The most distinctive feature of this site is a phenylalanine that directly follows two lysines on a strand, so a binder meets an aromatic ring and positive charge side by side. The protein is a bacterial Peptidase C51 domain-containing protein.

Target sequence: MAFAEAEKEKGVREIPGAENEPRVLEYLAATSNLSQSVASKDETPWCSAFVNWCVKQAGYDGTDHALARSWLDWGQAIETPRRGCIVVFQREKKFGHVGFFIEETEIEIKVLGGNQQNKETLLYEVSEKSYAKSDWLGYRMPA

The binder is a 63-residue miniprotein that approaches the site with two helices.

Starting binder sequence: GAAERQELRAFYYQEYMEDLPMYAKANGISGDPEAYARLKAEYDAEFAEVWAEKDAKLIEKEQ

On the target, the phenylalanine is F95 and the lysines are K93 and K94. Nearby lie a mostly nonpolar patch (L34, P45, A66, L67), a polar stretch around S35 and S37, the acidic pair D42 and E43, and the basic residue R69. Helix 1 of the binder covers most of this ground, and helix 2 reaches the lysines, F95 and E43. Structures and binding changes alike are computed here; none has been measured. In each round, replacements are made in the best design so far, called the incumbent.

## Round 1: A2E and A3E

The replacements are A2E and A3E, near the start of the binder's helix 1. Together they are predicted to impair binding, so the starting design remains the incumbent. Neither alanine has a lasting contact with the target, and the model does not place the new glutamates reliably. The contacts therefore do not explain the result.

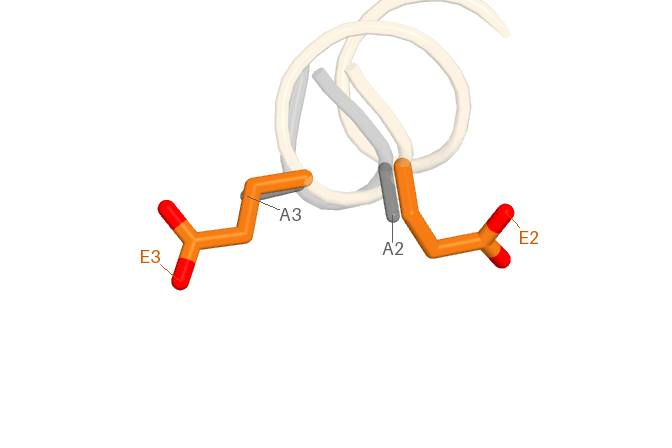
Close-up of A2E and A3E, with the old side chains in gray and the new ones in orange; no target residue is close enough to be drawn. Only one of the repeated predictions is pictured each time, with dashes for its possible hydrogen bonds; some don't hold up in repeat predictions, and the text doesn't count them.

## Round 2: Y12W and E15N

Two helix 1 residues change: Y12W and E15N. Computed binding goes down, and the incumbent is unchanged. In the binder, Y12 lies against the target's P45 and F95. E15 touches L67, F95 and G96, its side chain hydrogen-bonds to the backbone of G96, and its own backbone hydrogen-bonds to R69. The new side chains have no dependable modelled position. Asparagine is shorter than glutamate and uncharged, which may weaken the contacts at 15, but the pair cannot be separated.

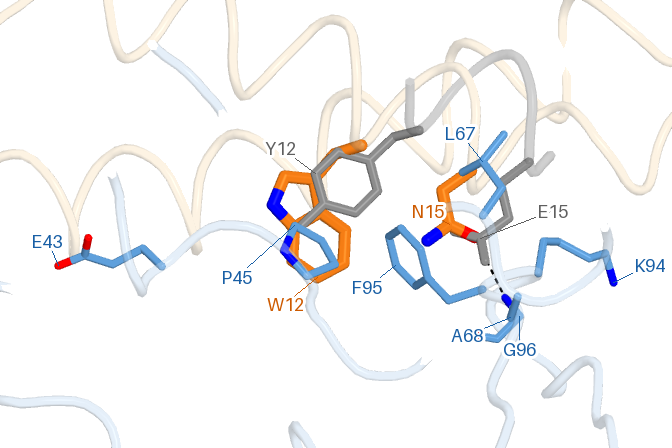
Close-up of Y12W and E15N, with target residues including P45, L67, F95 and G96.

## Round 3: Y43Q

This round makes one replacement, Y43Q, on helix 2. The modelled interaction gets weaker, and the incumbent stays in place. Y43 rests against the target's K94, whereas the position of Q43 is uncertain. A likely reason is the loss of the aromatic ring, which offers a lysine a broad surface that glutamine lacks.

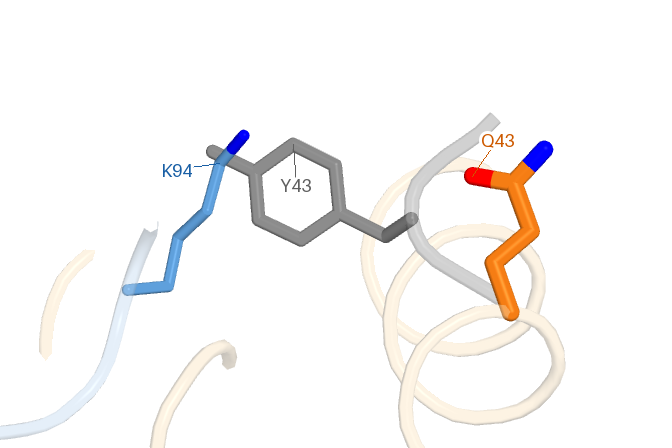
Close-up of Y43Q beside the target's K94, with the variant laid onto the earlier design's pose.

## Round 4: E15L and E18R

E15L and E18R are both on helix 1. The combination is predicted to be damaging and is not carried forward. E15 has the contacts described in round 2, while E18 only grazes the target's L67 and R69. Neither new side chain is placed with confidence. Leucine cannot form the hydrogen bond that E15 makes to G96, which probably hurts, although E18R may also contribute by bringing positive charge near R69.

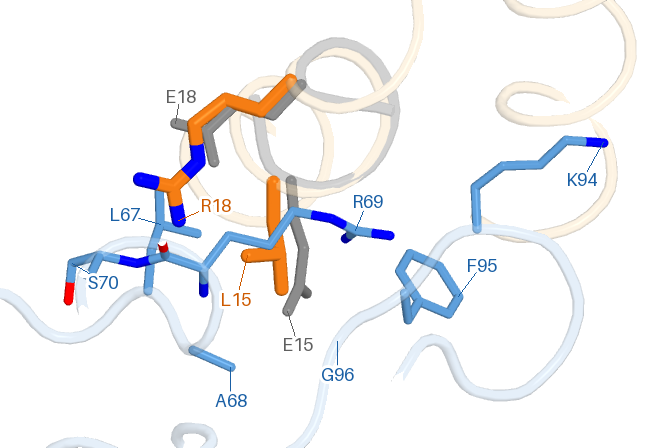
Close-up of E15L and E18R, laid onto the earlier design's pose, with target residues including L67, R69, F95 and G96.

## Round 5: E7D and Y16G

Helix 1 now takes E7D and Y16G. Computed binding falls, so the incumbent holds. The binder's E7 hydrogen-bonds to S35, including its backbone, and touches V38. Y16 covers K93, K94 and F95. The modelled contacts of both replacements are unresolved. Glycine has no side chain with which to cover the lysines and F95, a plausible part of the loss; the shorter acid at 7 may be another.

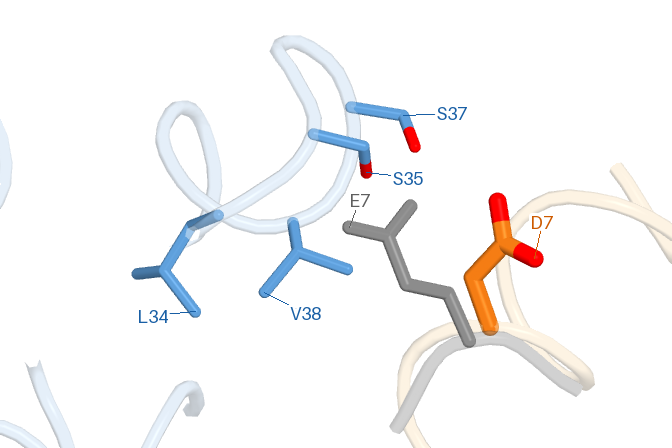
Close-up of E7D, with the target's L34, S35, S37 and V38.

## Round 6: E15W and D19H

The replacements are E15W and D19H, again on helix 1. They are predicted to impair binding, and the incumbent does not change. E15 holds the backbone of G96, and D19 forms a salt bridge with the target's R69 while touching K94. What W15 and H19 do instead is unclear. Tryptophan is much bulkier than glutamate and has no acid group, so it seems a poor substitute at 15, but the effect of D19H is not isolated.

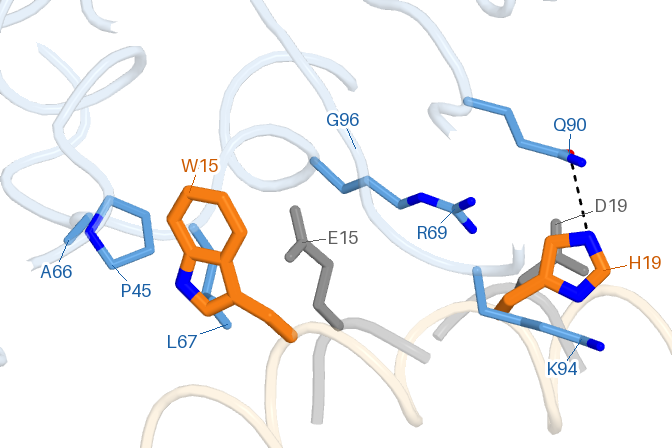
Close-up of E15W and D19H, with target residues including L67, R69, K94 and G96.

## Round 7: E15Q and L58E

E15Q on helix 1 is paired with L58E on helix 2. The modelled interaction weakens, and neither replacement is kept. Glutamine is close to glutamate in size and remains polar, but it gives up the negative charge, which may matter with R69 nearby. L58 has no lasting target contact in the incumbent, and neither new side chain has a reliable pose, so the loss cannot be assigned to one position.

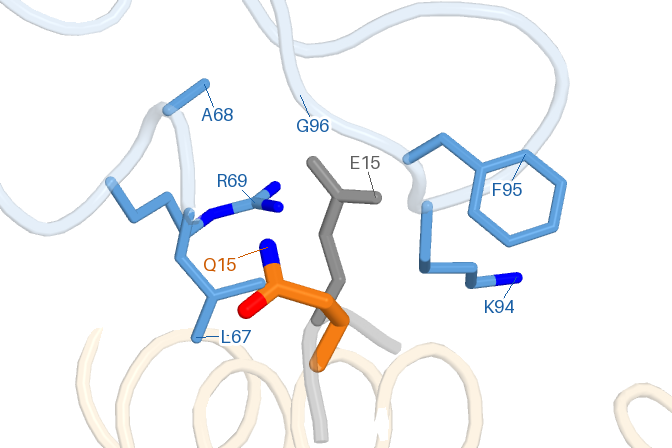
Close-up of E15Q, laid onto the earlier design's pose, with target residues including L67, R69, F95 and G96.

## Round 8: Y12D and Y16K

Both helix 1 tyrosines are replaced, by Y12D and Y16K. Computed binding goes down, and the incumbent survives. Y12 sits on P45 and F95, and Y16 on K93, K94 and F95; the contacts of D12 and K16 cannot be read from the model. Two aromatic rings are exchanged for charged side chains, and K16 would probably repel the target's lysines. The shares of the two replacements remain unknown.

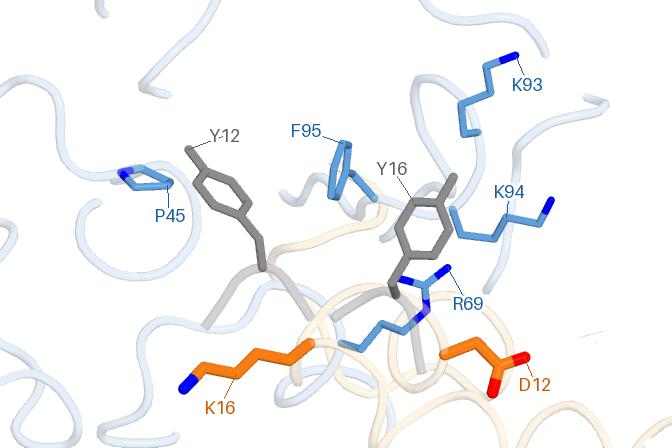
Close-up of Y12D and Y16K, laid onto the earlier design's pose, with the target's P45, R69, K93, K94 and F95.

## Round 9: Y12H and D19E

Y12H and D19E are tried together on helix 1. The pair is predicted to be damaging, leaving the incumbent as it was. Y12 meets P45 and F95, while D19 pairs with R69 and touches K94. Neither replacement settles into a trustworthy position. Histidine is smaller and more polar than tyrosine, which probably suits the nonpolar contact at 12 less well. D19E keeps the negative charge but lengthens the side chain, and its own effect is hidden.

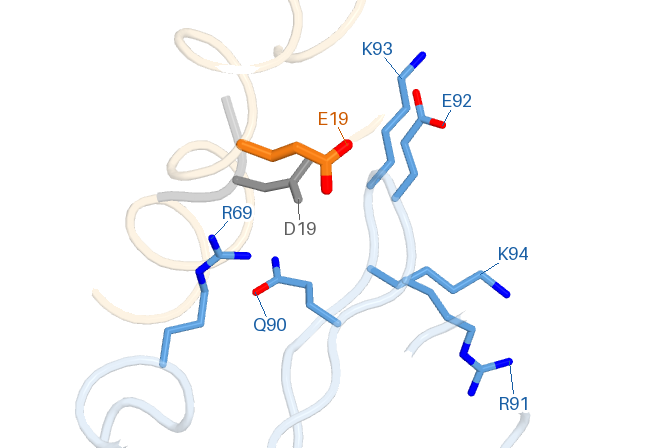
Close-up of D19E, with target residues including R69, K93 and K94.

## Round 10: E7L and E15R

E7L and E15R replace two helix 1 acids. Binding is predicted to suffer, and the incumbent remains. E7 hydrogen-bonds to S35, and E15 to the backbone of G96. The model offers no firm contacts for L7 or R15. Leucine cannot hydrogen-bond through its side chain, and arginine puts positive charge near R69; either could explain the loss, and this round does not say which.

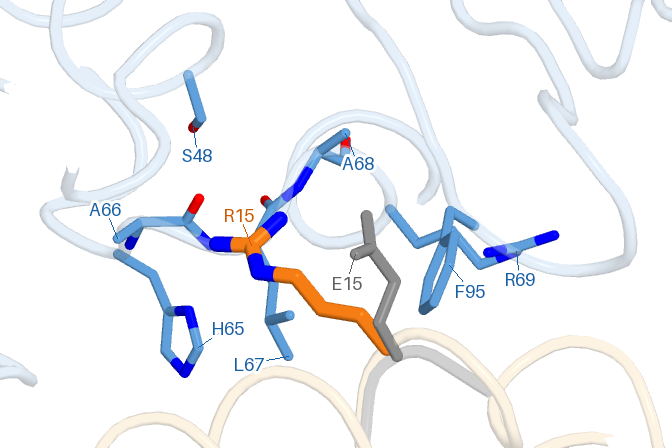
Close-up of E15R, laid onto the earlier design's pose, with target residues including L67, A68, R69 and F95.

## Round 11: Y16D and E18Q

The helix 1 replacements are Y16D and E18Q. The modelled interaction gets weaker, and neither is adopted. Y16 lies across K93, K94 and F95, while E18 has only marginal contact with L67 and R69. The new contacts are undetermined. Aspartate has the right charge for the lysines but no ring to set against F95, so lost aromatic surface is a reasonable, unproven explanation.

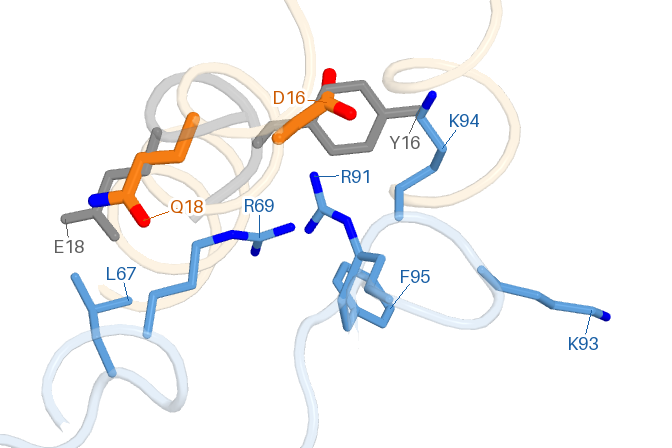
Close-up of Y16D and E18Q, with target residues including L67, R69, K93, K94 and F95.

## Round 12: Y43R and E46L

Helix 2 receives Y43R and E46L. Computed binding drops, and the incumbent is retained. Y43 touches K94, and E46 forms salt bridges with both K93 and K94. The placements of R43 and L46 are not dependable. The swap removes a negative charge and adds a positive one opposite two lysines, which probably works against binding, though the two effects are not separated.

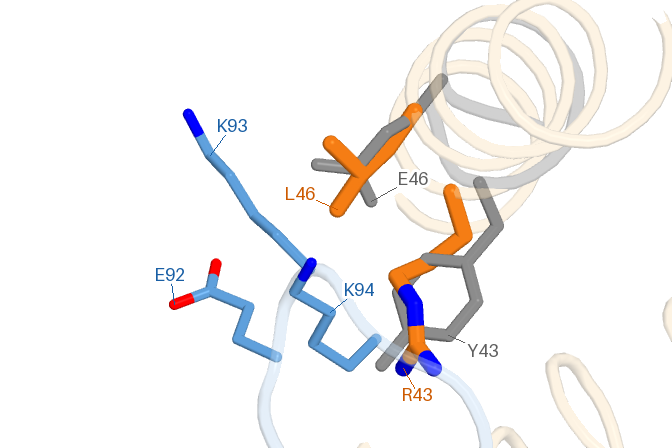
Close-up of Y43R and E46L, with the target's E92, K93 and K94.

## Round 13: E4L and D19E

E4L and D19E are made together on helix 1. They are predicted to impair binding, and the starting design is still the incumbent. E4 hydrogen-bonds to the target's S37 and touches V38; D19 pairs with R69. No clear contacts emerge for either new side chain. Leucine cannot keep the hydrogen bond to S37, a likely cost, but D19E may share the blame.

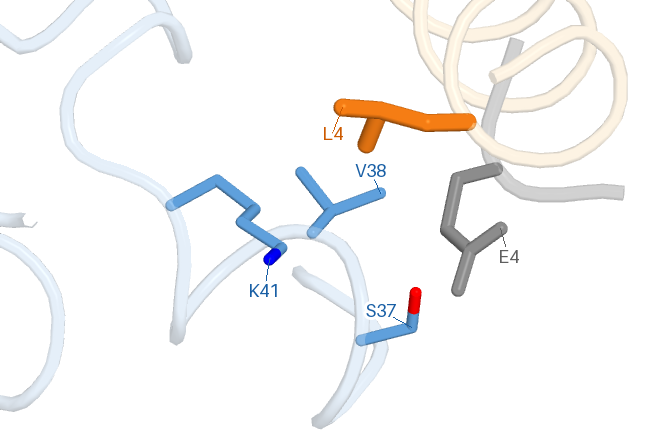
Close-up of E4L, with the target's S37, V38 and K41.

## Round 14: Y16W and P21K

Helix 1 takes Y16W and P21K. The pair is predicted to improve binding, so both replacements are carried forward in a new incumbent. W16 touches the same three target residues as Y16 did: K93, K94 and F95. Its larger aromatic surface may help there. Position 21 has no lasting contact before or after, so any contribution from P21K is unexplained. Elsewhere, E15 gains a salt bridge with R69 and a hydrogen bond to the backbone of A68, but loses its contact with F95.

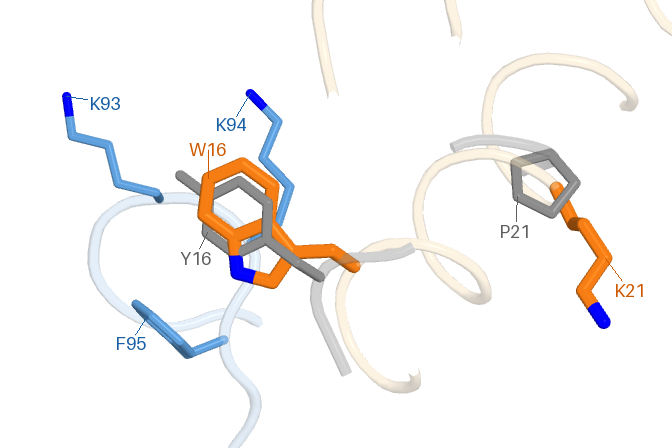
Close-up of Y16W and P21K, with the target's K93, K94 and F95.

## Round 15: Y12F

A single replacement, Y12F, is made on helix 1. Computed binding goes up, and F12 joins W16 and K21 in the incumbent. The ring still lies against P45 and F95. Tyrosine's hydroxyl makes no hydrogen bond to the target in the model, so removing it probably costs little and leaves a less polar surface against nonpolar neighbors. Around it, E15 regains F95 and L58 reaches E43, while E4 loses its packing against S37.

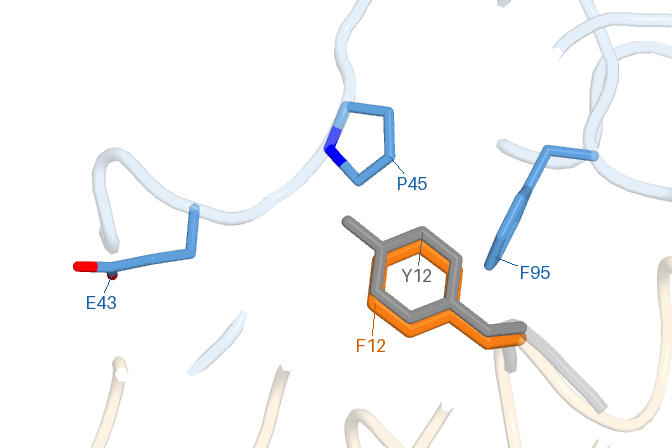
Close-up of Y12F, with the target's E43, P45 and F95.

## Round 16: A3E and D19A

The replacements are A3E and D19A, both on helix 1. The combination is predicted to be advantageous, and both enter the incumbent. E3 has no lasting target contact, as was true of A3. D19 gives up its salt bridge with R69, while A19 still touches K94. E15 also pairs with R69, which may be why the loss is affordable. In addition, E15 recovers its hydrogen bond to the backbone of G96, and K61 gains a salt bridge with D42. The gain cannot be credited to either replacement alone.

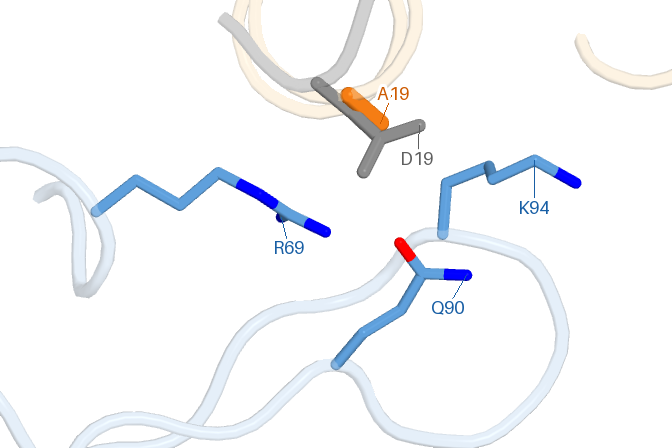
Close-up of D19A, with the target's R69, Q90 and K94.

## Round 17: E4P and W16E

E4P and W16E change two helix 1 positions. They are predicted to be severely damaging, by a large margin, and the incumbent is untouched. E4 hydrogen-bonds to S37 and now also forms a salt bridge with the target's K41; W16 covers K93, K94 and F95. The replacements have no reliable modelled contacts. Proline has no charge to offer K41, and glutamate has no aromatic ring for F95. Both losses probably count, in unknown proportion.

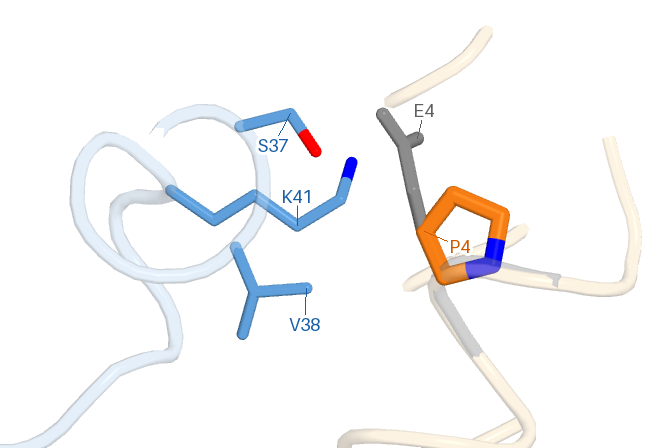
Close-up of E4P, laid onto the earlier design's pose, with the target's S37, V38 and K41.

## Round 18: F11L

F11L is the only replacement, in the middle of helix 1's contact surface. The modelled interaction gets weaker, and F11 stays. L11 is placed clearly and touches the same target residues as before: L34, P45, A66 and L67. Leucine is smaller and lacks a ring, so it probably fills this patch less well. Other contacts shift too: E15 loses F95 and the backbone of G96, and M22 loses L137.

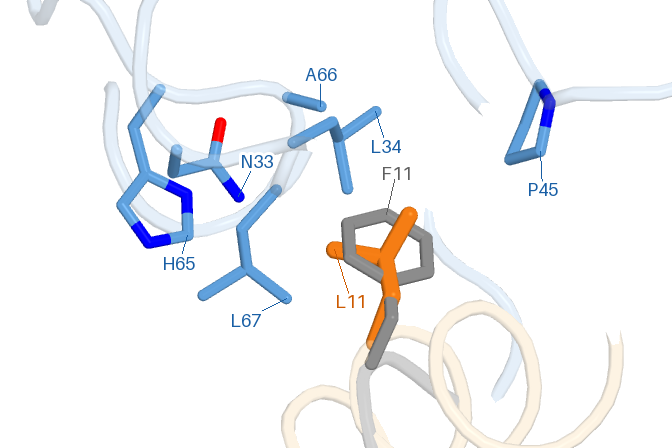
Close-up of F11L, with target residues including L34, P45, A66 and L67.

## The overall best design

The best design is the incumbent left by round 16. It differs from the start by A3E, Y12F, Y16W, D19A and P21K, and its computed binding is far better than the starting design's.

Final binder sequence: GAEERQELRAFFYQEWMEALKMYAKANGISGDPEAYARLKAEYDAEFAEVWAEKDAKLIEKEQ

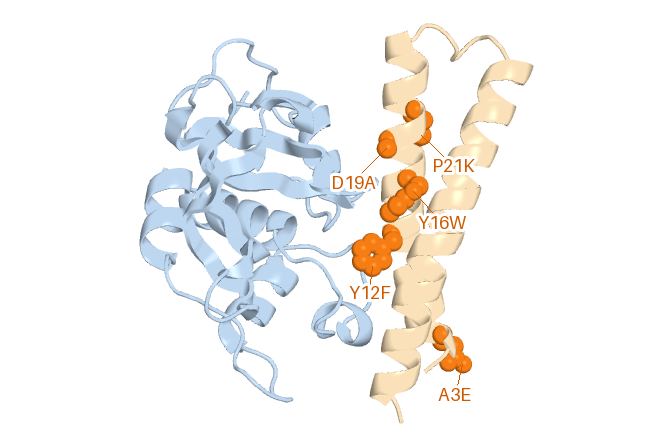
The whole final complex, with the target in pale blue, the binder in pale orange, and the side chains that differ from the start as orange spheres.

## What this target wants from a binder

The predictions favor an aromatic ridge on helix 1. Position 11 wants phenylalanine against L34, P45, A66 and L67; leucine, tested alone, is predicted to be worse. Position 12 favors phenylalanine over tyrosine, also tested alone, against P45 and F95. Position 16 favors a large aromatic residue over K93, K94 and F95. Tryptophan appears in an improved pair, while glycine, lysine, aspartate and glutamate all appear in weaker ones.

Around that ridge, the predictions favor acids. Glutamate at 15 serves R69 and the backbone of G96, and every combination that replaces it does worse, though it is never tested alone. Glutamates at 4 and 7 suit S37 with K41, and S35, with the same reservation. On helix 2, tyrosine at 43 is better supported, because glutamine alone weakens the prediction there. Glutamate at 46 matches the two lysines, and K61 matches D42 and E43.

Position 19 is a caution against counting salt bridges: alanine there is part of an improved pair even though it gives one up. The benefits of P21K and A3E remain unassigned, and A3E also appears in a losing pair. What the predictions most clearly advise against is trimming the aromatic surface at 11 or 43. Placing positive charge opposite K93, K94 or R69 also looks unwise, though that evidence comes only from combined replacements.